# Engineering a nanobody against a DUF2922 protein

The target is a DUF2922 domain-containing protein from Eubacteriales.

Target sequence: MMKRLQMKFKCEDGKAYNMSLQNPKDGILAKDVKDAFNTILEKKLIVNKDGSEVNALEGAKIITTTTEVLF

Starting nanobody, numbered sequentially along the chain: QVQLVETGGGLVQTGGSLRLSCKASGRTLDAFGIGWFRQAPGKERDFVAKIVVKFGATTYADSVKGRFTISRDNASNMVYLLMNNLKPEDTAVYYCAALGFRNYDSDDAEDYDYWGQGTQVTVSS

In silico complex, binder last:
Amino acid sequence: MMKRLQMKFKCEDGKAYNMSLQNPKDGILAKDVKDAFNTILEKKLIVNKDGSEVNALEGAKIITTTTEVLF
Amino acid sequence: QVQLVETGGGLVQTGGSLRLSCKASGRTLDAFGIGWFRQAPGKERDFVAKIVVKFGATTYADSVKGRFTISRDNASNMVYLLMNNLKPEDTAVYYCAALGFRNYDSDDAEDYDYWGQGTQVTVSS
């Protein structure tokens, strides 16, 4: 079983900034993502390649992939 | 400003184990990226493992998958690298590194702004 945390942000210039993290811990809640976003915003932790800062959180999801081997 | 201090290096025989520790100070544990890199003599600095501390998200270099585990202590500013089944090719200076404010996640040493002084790991045959 493989998990990924996908978070979609938006920058000041209107461009999307997407983050995909492998093997996140169990039990991540929407609050945890919102708290991380508030830290990013307050401390200006993420800028895109054009120098535009992340300033909005558009969505987040946990993607779980399961492989069942039949042969 | 971030200060990183590695501990736990040493001499170990093939098949042995070590646990490296990295203490980060000068900013919160919720900084996104903490990584371990290593540099063998005459080689470039190679990615070993990283953790995005807020989410416990981990990534490993293929050469260490299944043998090394990166983890975080929620009660302290500590990140650990547990190294099991060590091989002579794991011999290197191991560095703890932190991403700067502009990056959240990277395998590339050039993206890391803060570095510890390194700890020597030597694996004898």

Every structure and binding effect described here is computed rather than measured.

## 1. Variant F101P

The first replacement is F101P, in CDR3, and the predicted verdict is neutral. Binder F101 rests against target L45, whereas proline only grazes K44 and L45, and binder Y104 also loses its packing with target Y17. A ring at position 101 therefore appears dispensable. The starting design remains the baseline.

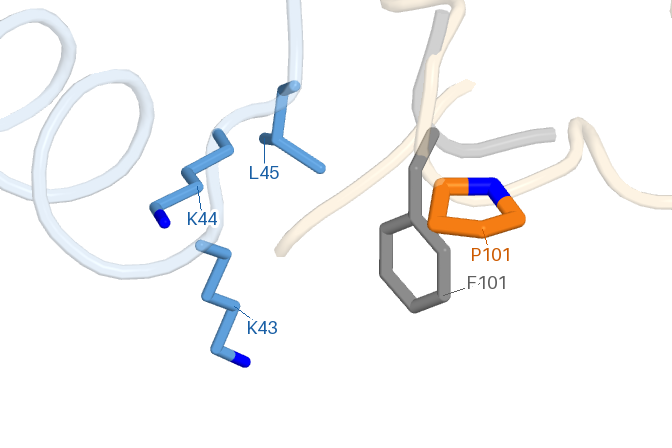
F101P beside target K43, K44 and L45, with the old side chain gray, the new one orange and target residues blue. Only one of the repeated predictions is pictured each time, with dashes for its possible hydrogen bonds; the description keeps to bonds found in a majority of the models.

## 2. Variant F101N + D105Y

In this binder, F101N + D105Y leaves predicted binding about the same. Both CDR3 positions keep their partners: asparagine lies against target L45, and tyrosine against target L21. Binder Y104 again loses contact with target Y17. Tyrosine offers more nonpolar surface than aspartate, but it reaches no additional residue. Neither replacement is kept.

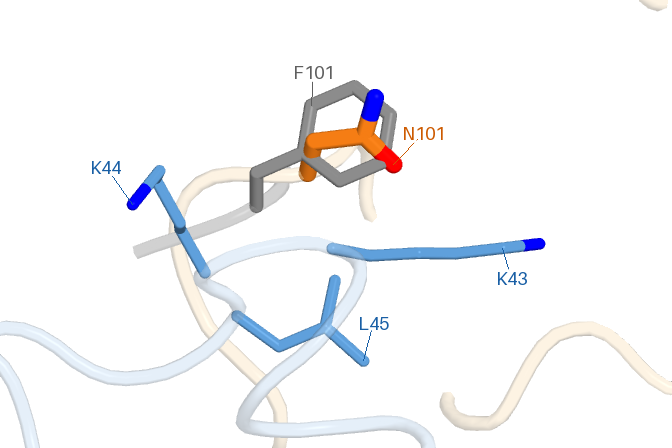
F101N beside target K43, K44 and L45.

## 3. Variant F55M + F101L

With F55M + F101L, the modelled association deteriorates sharply. In the baseline, F55 of CDR2 sits in a largely hydrophobic pocket formed by target L5, M7, L21, I28, D32, V33 and A36, and its backbone hydrogen-bonds to that of target K25.

The variant cannot be placed reliably on the target. Since position 101 has tolerated other side chains, suspicion falls on the flexible methionine, although the pair does not isolate it.

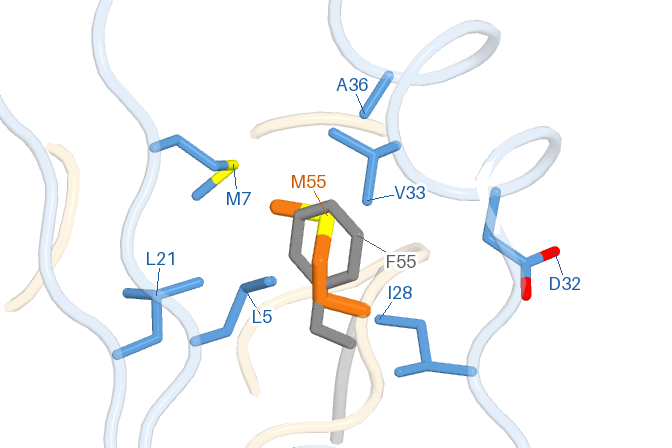
F55M among target residues including L5, M7, L21 and I28.

## 4. Variant T58P + Y104W

The T58P + Y104W variant's predicted grip is looser than the baseline's. Binder T58, in CDR2, forms a backbone-to-backbone hydrogen bond with target Q22 and another hydrogen bond with N23. Binder Y104, in CDR3, lies across target Y17, M19 and L21.

Proline lacks a backbone NH and could disturb the pairing with Q22, but with no dependable model of this complex, neither replacement can be singled out.

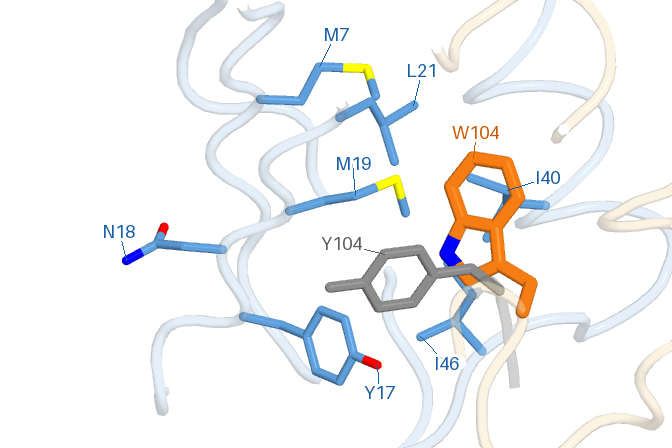
Y104W overlaid on the baseline pose, near target Y17, M19 and L21.

## 5. Variant F32A + Y104H

If F32A + Y104H is engineered into the binder, the target is expected to find it a looser partner. Binder F32, in CDR1, normally meets target I40 and L45. Alanine removes that ring, while histidine offers a smaller, more polar one to target Y17, M19 and L21. Lost hydrophobic coverage at either site is plausible, but the variant's contacts are uncertain.

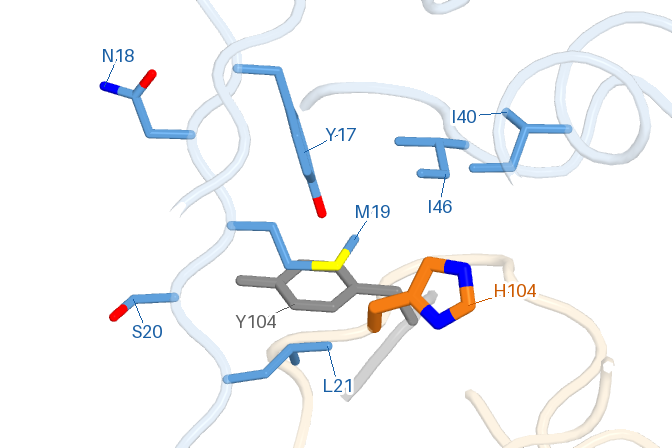
Y104H near target Y17, M19, L21 and I40.

## 6. Variant F55I

Grafting F55I onto the baseline loosens its predicted grip. No convincing bound arrangement emerges, and this time a single replacement is responsible. Isoleucine is hydrophobic, but it branches close to the backbone and lacks phenylalanine's reach and flat face. The pocket around target L5, M7 and L21 apparently selects for shape as well as nonpolar character.

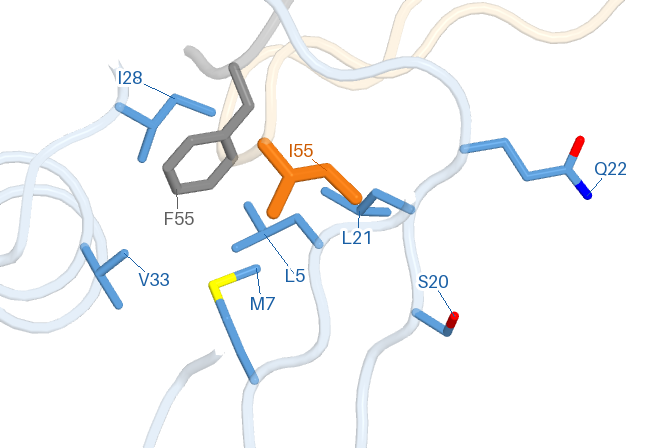
F55I overlaid on the baseline pose, among target L5, M7, L21 and I28.

## 7. Variant K54F

For K54F, in CDR2, the computed verdict is a gain. Lysine lies against target D32, whereas phenylalanine settles on A36 and I40, further along the same helix. Binder F32 gains target M19 and loses L45, and binder D105 leaves target L21.

A36 and I40 lie one helical turn apart and form a nonpolar patch. Covering it seems more valuable than keeping a positive charge near D32. The K54F variant becomes the baseline.

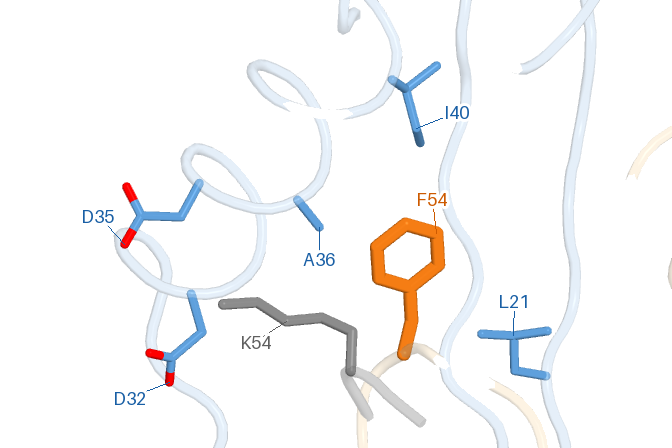
K54F beside target D32, A36 and I40.

## 8. Variant F55Y + Y104D

In this binder, F55Y + Y104D greatly reduces predicted binding. Baseline Y104 covers target Y17, M19 and L21 and hydrogen-bonds to the backbone of N18 and S20. Aspartate substitutes a short, charged group there, while tyrosine at 55 brings a hydroxyl to a mostly nonpolar pocket. Either could be costly to bury, and there is no trustworthy pose to distinguish them.

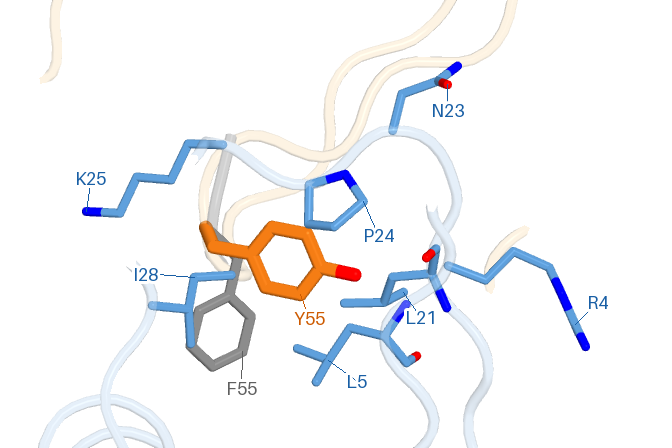
F55Y overlaid on the baseline pose, near target L5, L21, K25 and I28.

## 9. Variant L29S

With L29S, the modelled association seems to hold. Binder L29, in CDR1, has no consistent contact with the target, and serine merely brushes target L45. This position appears peripheral enough to accept a small polar side chain in place of a larger hydrophobic one. The baseline stays as it is.

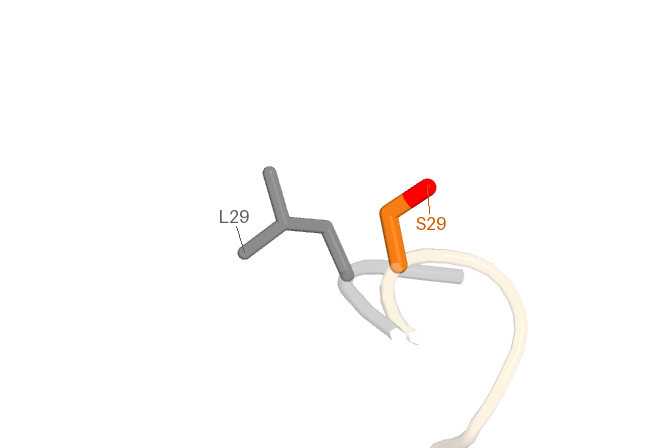
L29S, with no target residue close enough to be drawn.

## 10. Variant L29S + Y104W

The L29S + Y104W variant's predicted grip is tighter than before. Binder S29 makes only glancing contact with target K43. Tryptophan at 104 retains the packing against target M19 and L21, and hydrogen-bonds to Y17 where tyrosine bonded to the backbone of N18 and S20.

Because L29S alone is neutral, the broad indole ring with its NH donor is the likelier source of the gain, though the two may cooperate. This also points to T58P as the liability in variant 4. Both replacements join K54F in the baseline.

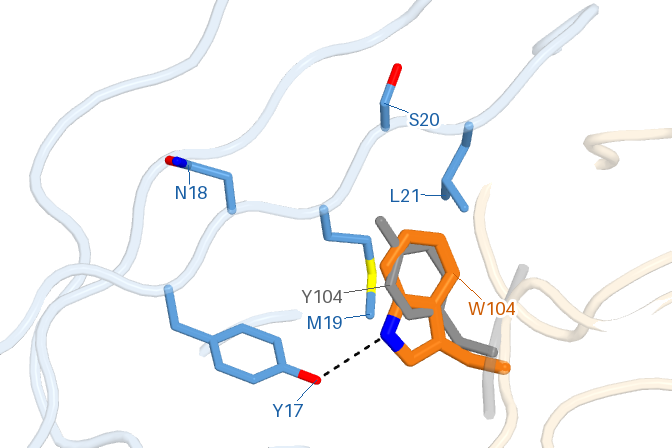
Y104W along target Y17, N18, M19, S20 and L21.

## 11. Variant A57D + W104V

Engineering in A57D + W104V is predicted to make the binder a far looser partner. Binder A57, in CDR2, and W104 both touch target L21. Aspartate would put a charge beside that leucine, while valine gives up the indole's surface and its hydrogen bond to target Y17. Both explanations remain inferences, since the variant finds no reliable placement.

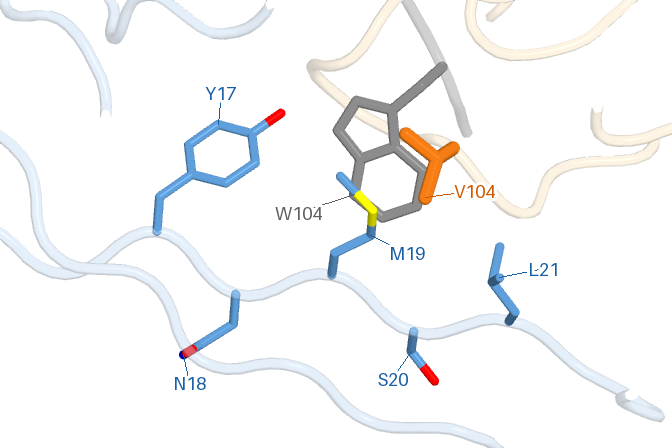
W104V near target Y17, M19 and L21.

## 12. Variant F55Q + G56S

Grafting F55Q + G56S onto the baseline greatly loosens its modelled grip. Glutamine offers a polar amide to the hydrophobic pocket. Binder G56 only skims target N23, but glycine may permit a CDR2 turn that serine strains. The bound geometry is unresolved, so the two effects cannot be separated.

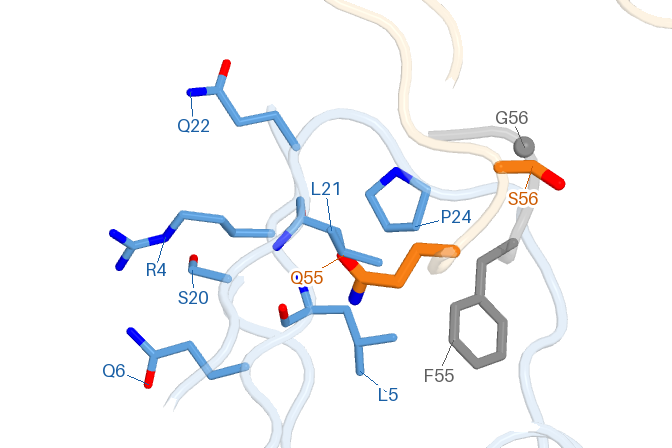
F55Q + G56S overlaid on the baseline pose, near target L5, L21, Q22 and P24.

## 13. Variant F55N + W104F

For F55N + W104F, the predicted verdict is a large loss. Asparagine is probably too short and polar to fill the pocket that F55 occupies. Phenylalanine keeps position 104 aromatic, but its side chain cannot form the indole's hydrogen bond to target Y17. No credible complex is available to show which matters more.

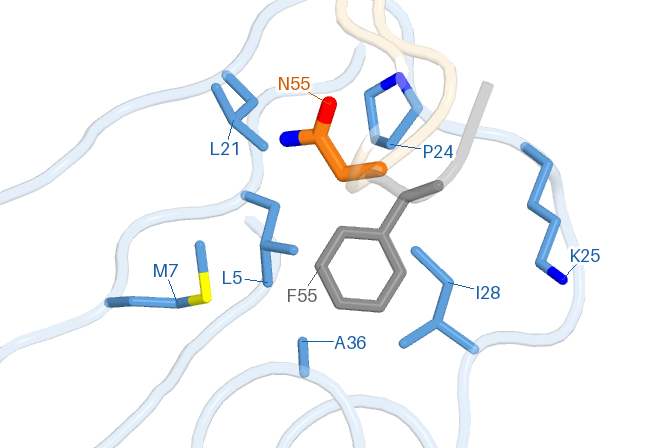
F55N overlaid on the baseline pose, among target L5, M7, L21 and I28.

## 14. Variant A31L + V53R

In this binder, A31L + V53R boosts predicted binding. Neither original residue touches the target consistently, and nor does the new L31 in CDR1. R53, in CDR2, comes close to target K43, a pairing of positive charges that would ordinarily be unfavorable.

Elsewhere, binder F101 gains packing against target I46, which may reflect a small adjustment of the loops. The replacements' own contacts do not explain the gain, and neither can claim it alone. Both enter the baseline.

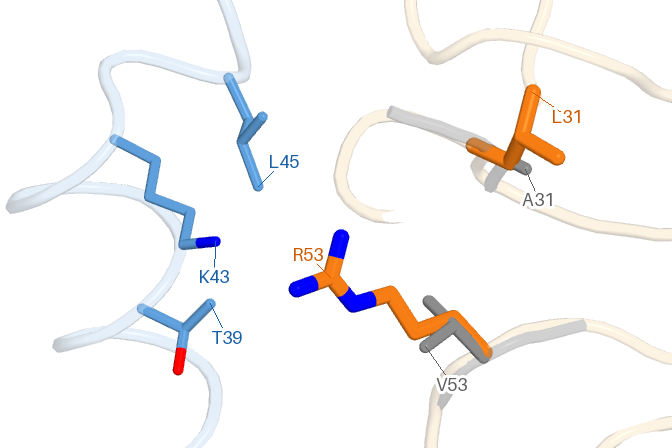
A31L + V53R with target T39, K43 and L45.

## 15. Variant A57M

With A57M, the computed association deteriorates severely. Alanine touches only target L21, while methionine extends along L21, Q22, N23 and P24. However, neighboring binder T58 loses its hydrogen bonds to Q22 and N23, and binder R53 moves away from target K43.

The longer side chain probably wedges CDR2 away from the target strand, so that the added packing comes at the expense of backbone pairing. The baseline keeps A57.

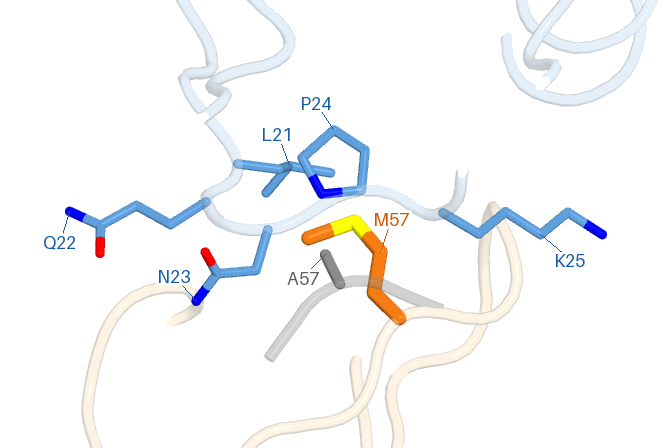
A57M beside target L21, Q22, N23 and P24.

## 16. Variant F55Y

The F55Y variant's predicted grip is far looser than the baseline's. The only addition is a hydroxyl, yet the binder no longer adopts a well-defined position on the target. The pocket presumably lacks the room or the hydrogen-bonding partner that this group needs. F55Y alone could thus account for the loss in variant 8, though that does not clear Y104D.

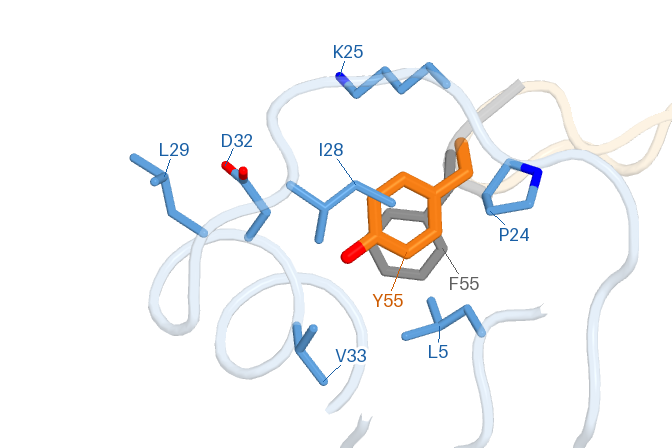
F55Y overlaid on the baseline pose, near target L5, I28, D32 and V33.

## 17. Variant F32W

If F32W is introduced, the target is expected to find the binder a looser partner. In this baseline, F32 contacts target M19, and tryptophan keeps that contact while adding L21. The contacts alone do not explain the loss. One possibility is crowding, since binder W104 already covers the same two residues. F32 is retained.

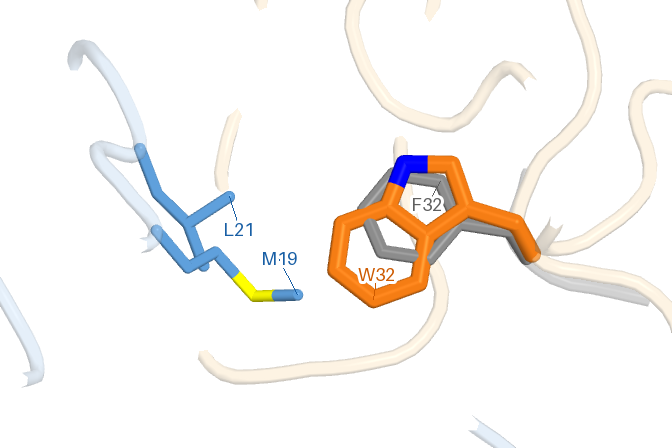
F32W beside target M19 and L21.

## 18. Variant F55L + F101M

Grafting F55L + F101M onto the baseline sharply weakens its predicted grip. Leucine keeps the backbone hydrogen bond to target K25 and still meets L5, I28, D32 and A36, but loses M7, L21 and V33. Methionine keeps target L45 and loses I46. Binder F54 picks up target L45, and binder R53 leaves target K43.

A partly filled pocket fits the other results at position 55, although F101M may contribute.

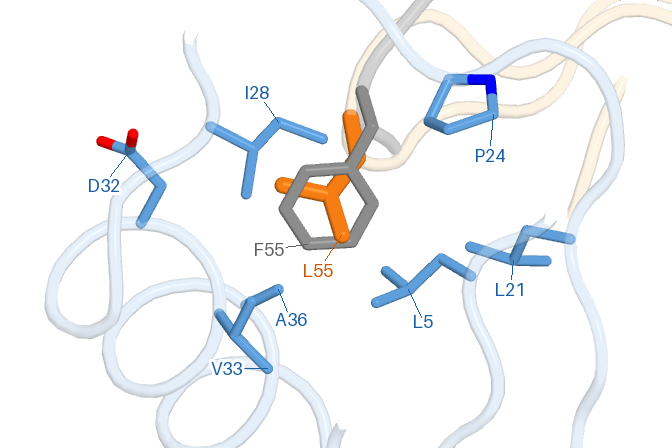
F55L among target L5, L21, I28, D32, V33 and A36.

## 19. Variant F32V + T58N

For F32V + T58N, the computed verdict is a large loss. Valine may be too short to reach target M19. Asparagine retains a backbone NH, but it favors extended strands less than threonine does and might unsettle the bonds to target Q22 and N23. The variant's placement is too uncertain to test either idea, and the baseline stands.

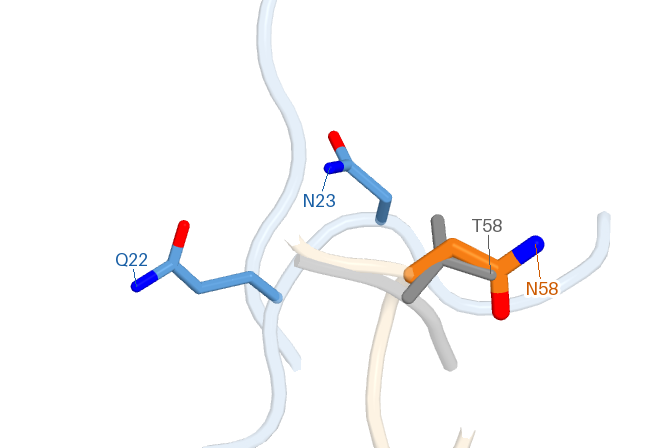
T58N overlaid on the baseline pose, beside target Q22 and N23.

## What this target wants from a binder

The best design is variant 14, which carries L29S + A31L + V53R + K54F + Y104W. Its predicted binding is far better than the starting design's, and its interface is modelled with moderate confidence.

Final sequence: QVQLVETGGGLVQTGGSLRLSCKASGRTSDLFGIGWFRQAPGKERDFVAKIVRFFGATTYADSVKGRFTISRDNASNMVYLLMNNLKPEDTAVYYCAALGFRNWDSDDAEDYDYWGQGTQVTVSS

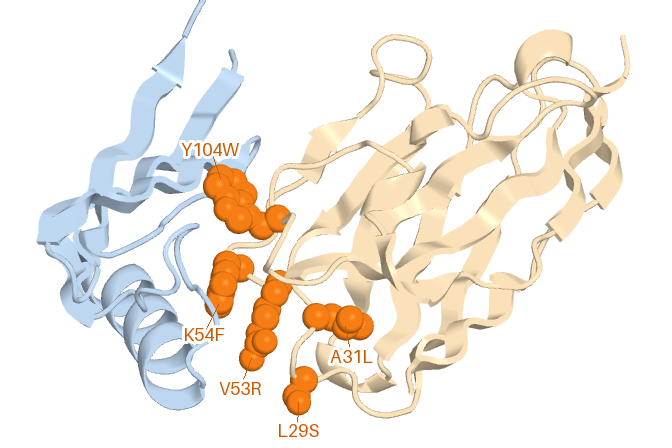
The final complex, with the target pale blue, the binder pale orange and the side chains that differ from the start as orange spheres.

Above all, the predictions favor phenylalanine at binder position 55, in the pocket between the target's strands and helix. Every variant that replaces it fares worse, whether the substitute is aliphatic, polar or tyrosine. They also favor phenylalanine at 54 over target A36 and I40, and probably tryptophan at 104, which in the final design covers target M19, S20 and L21 and hydrogen-bonds to Y17.

Around these aromatic residues, the models favor a small A57 and an unchanged T58, preserving the hydrogen bonds to target Q22 and N23, with F32 against target M19. Binder positions 29, 101 and 105 appear more tolerant in the settings tested, while L31 and R53 are supported only as a pair.

The predictions argue against extra bulk at 57 or 32, even when it adds contacts. Less directly, because the evidence comes from paired replacements, they discourage proline at 58, a charge at 57 and small side chains at 32 or 104.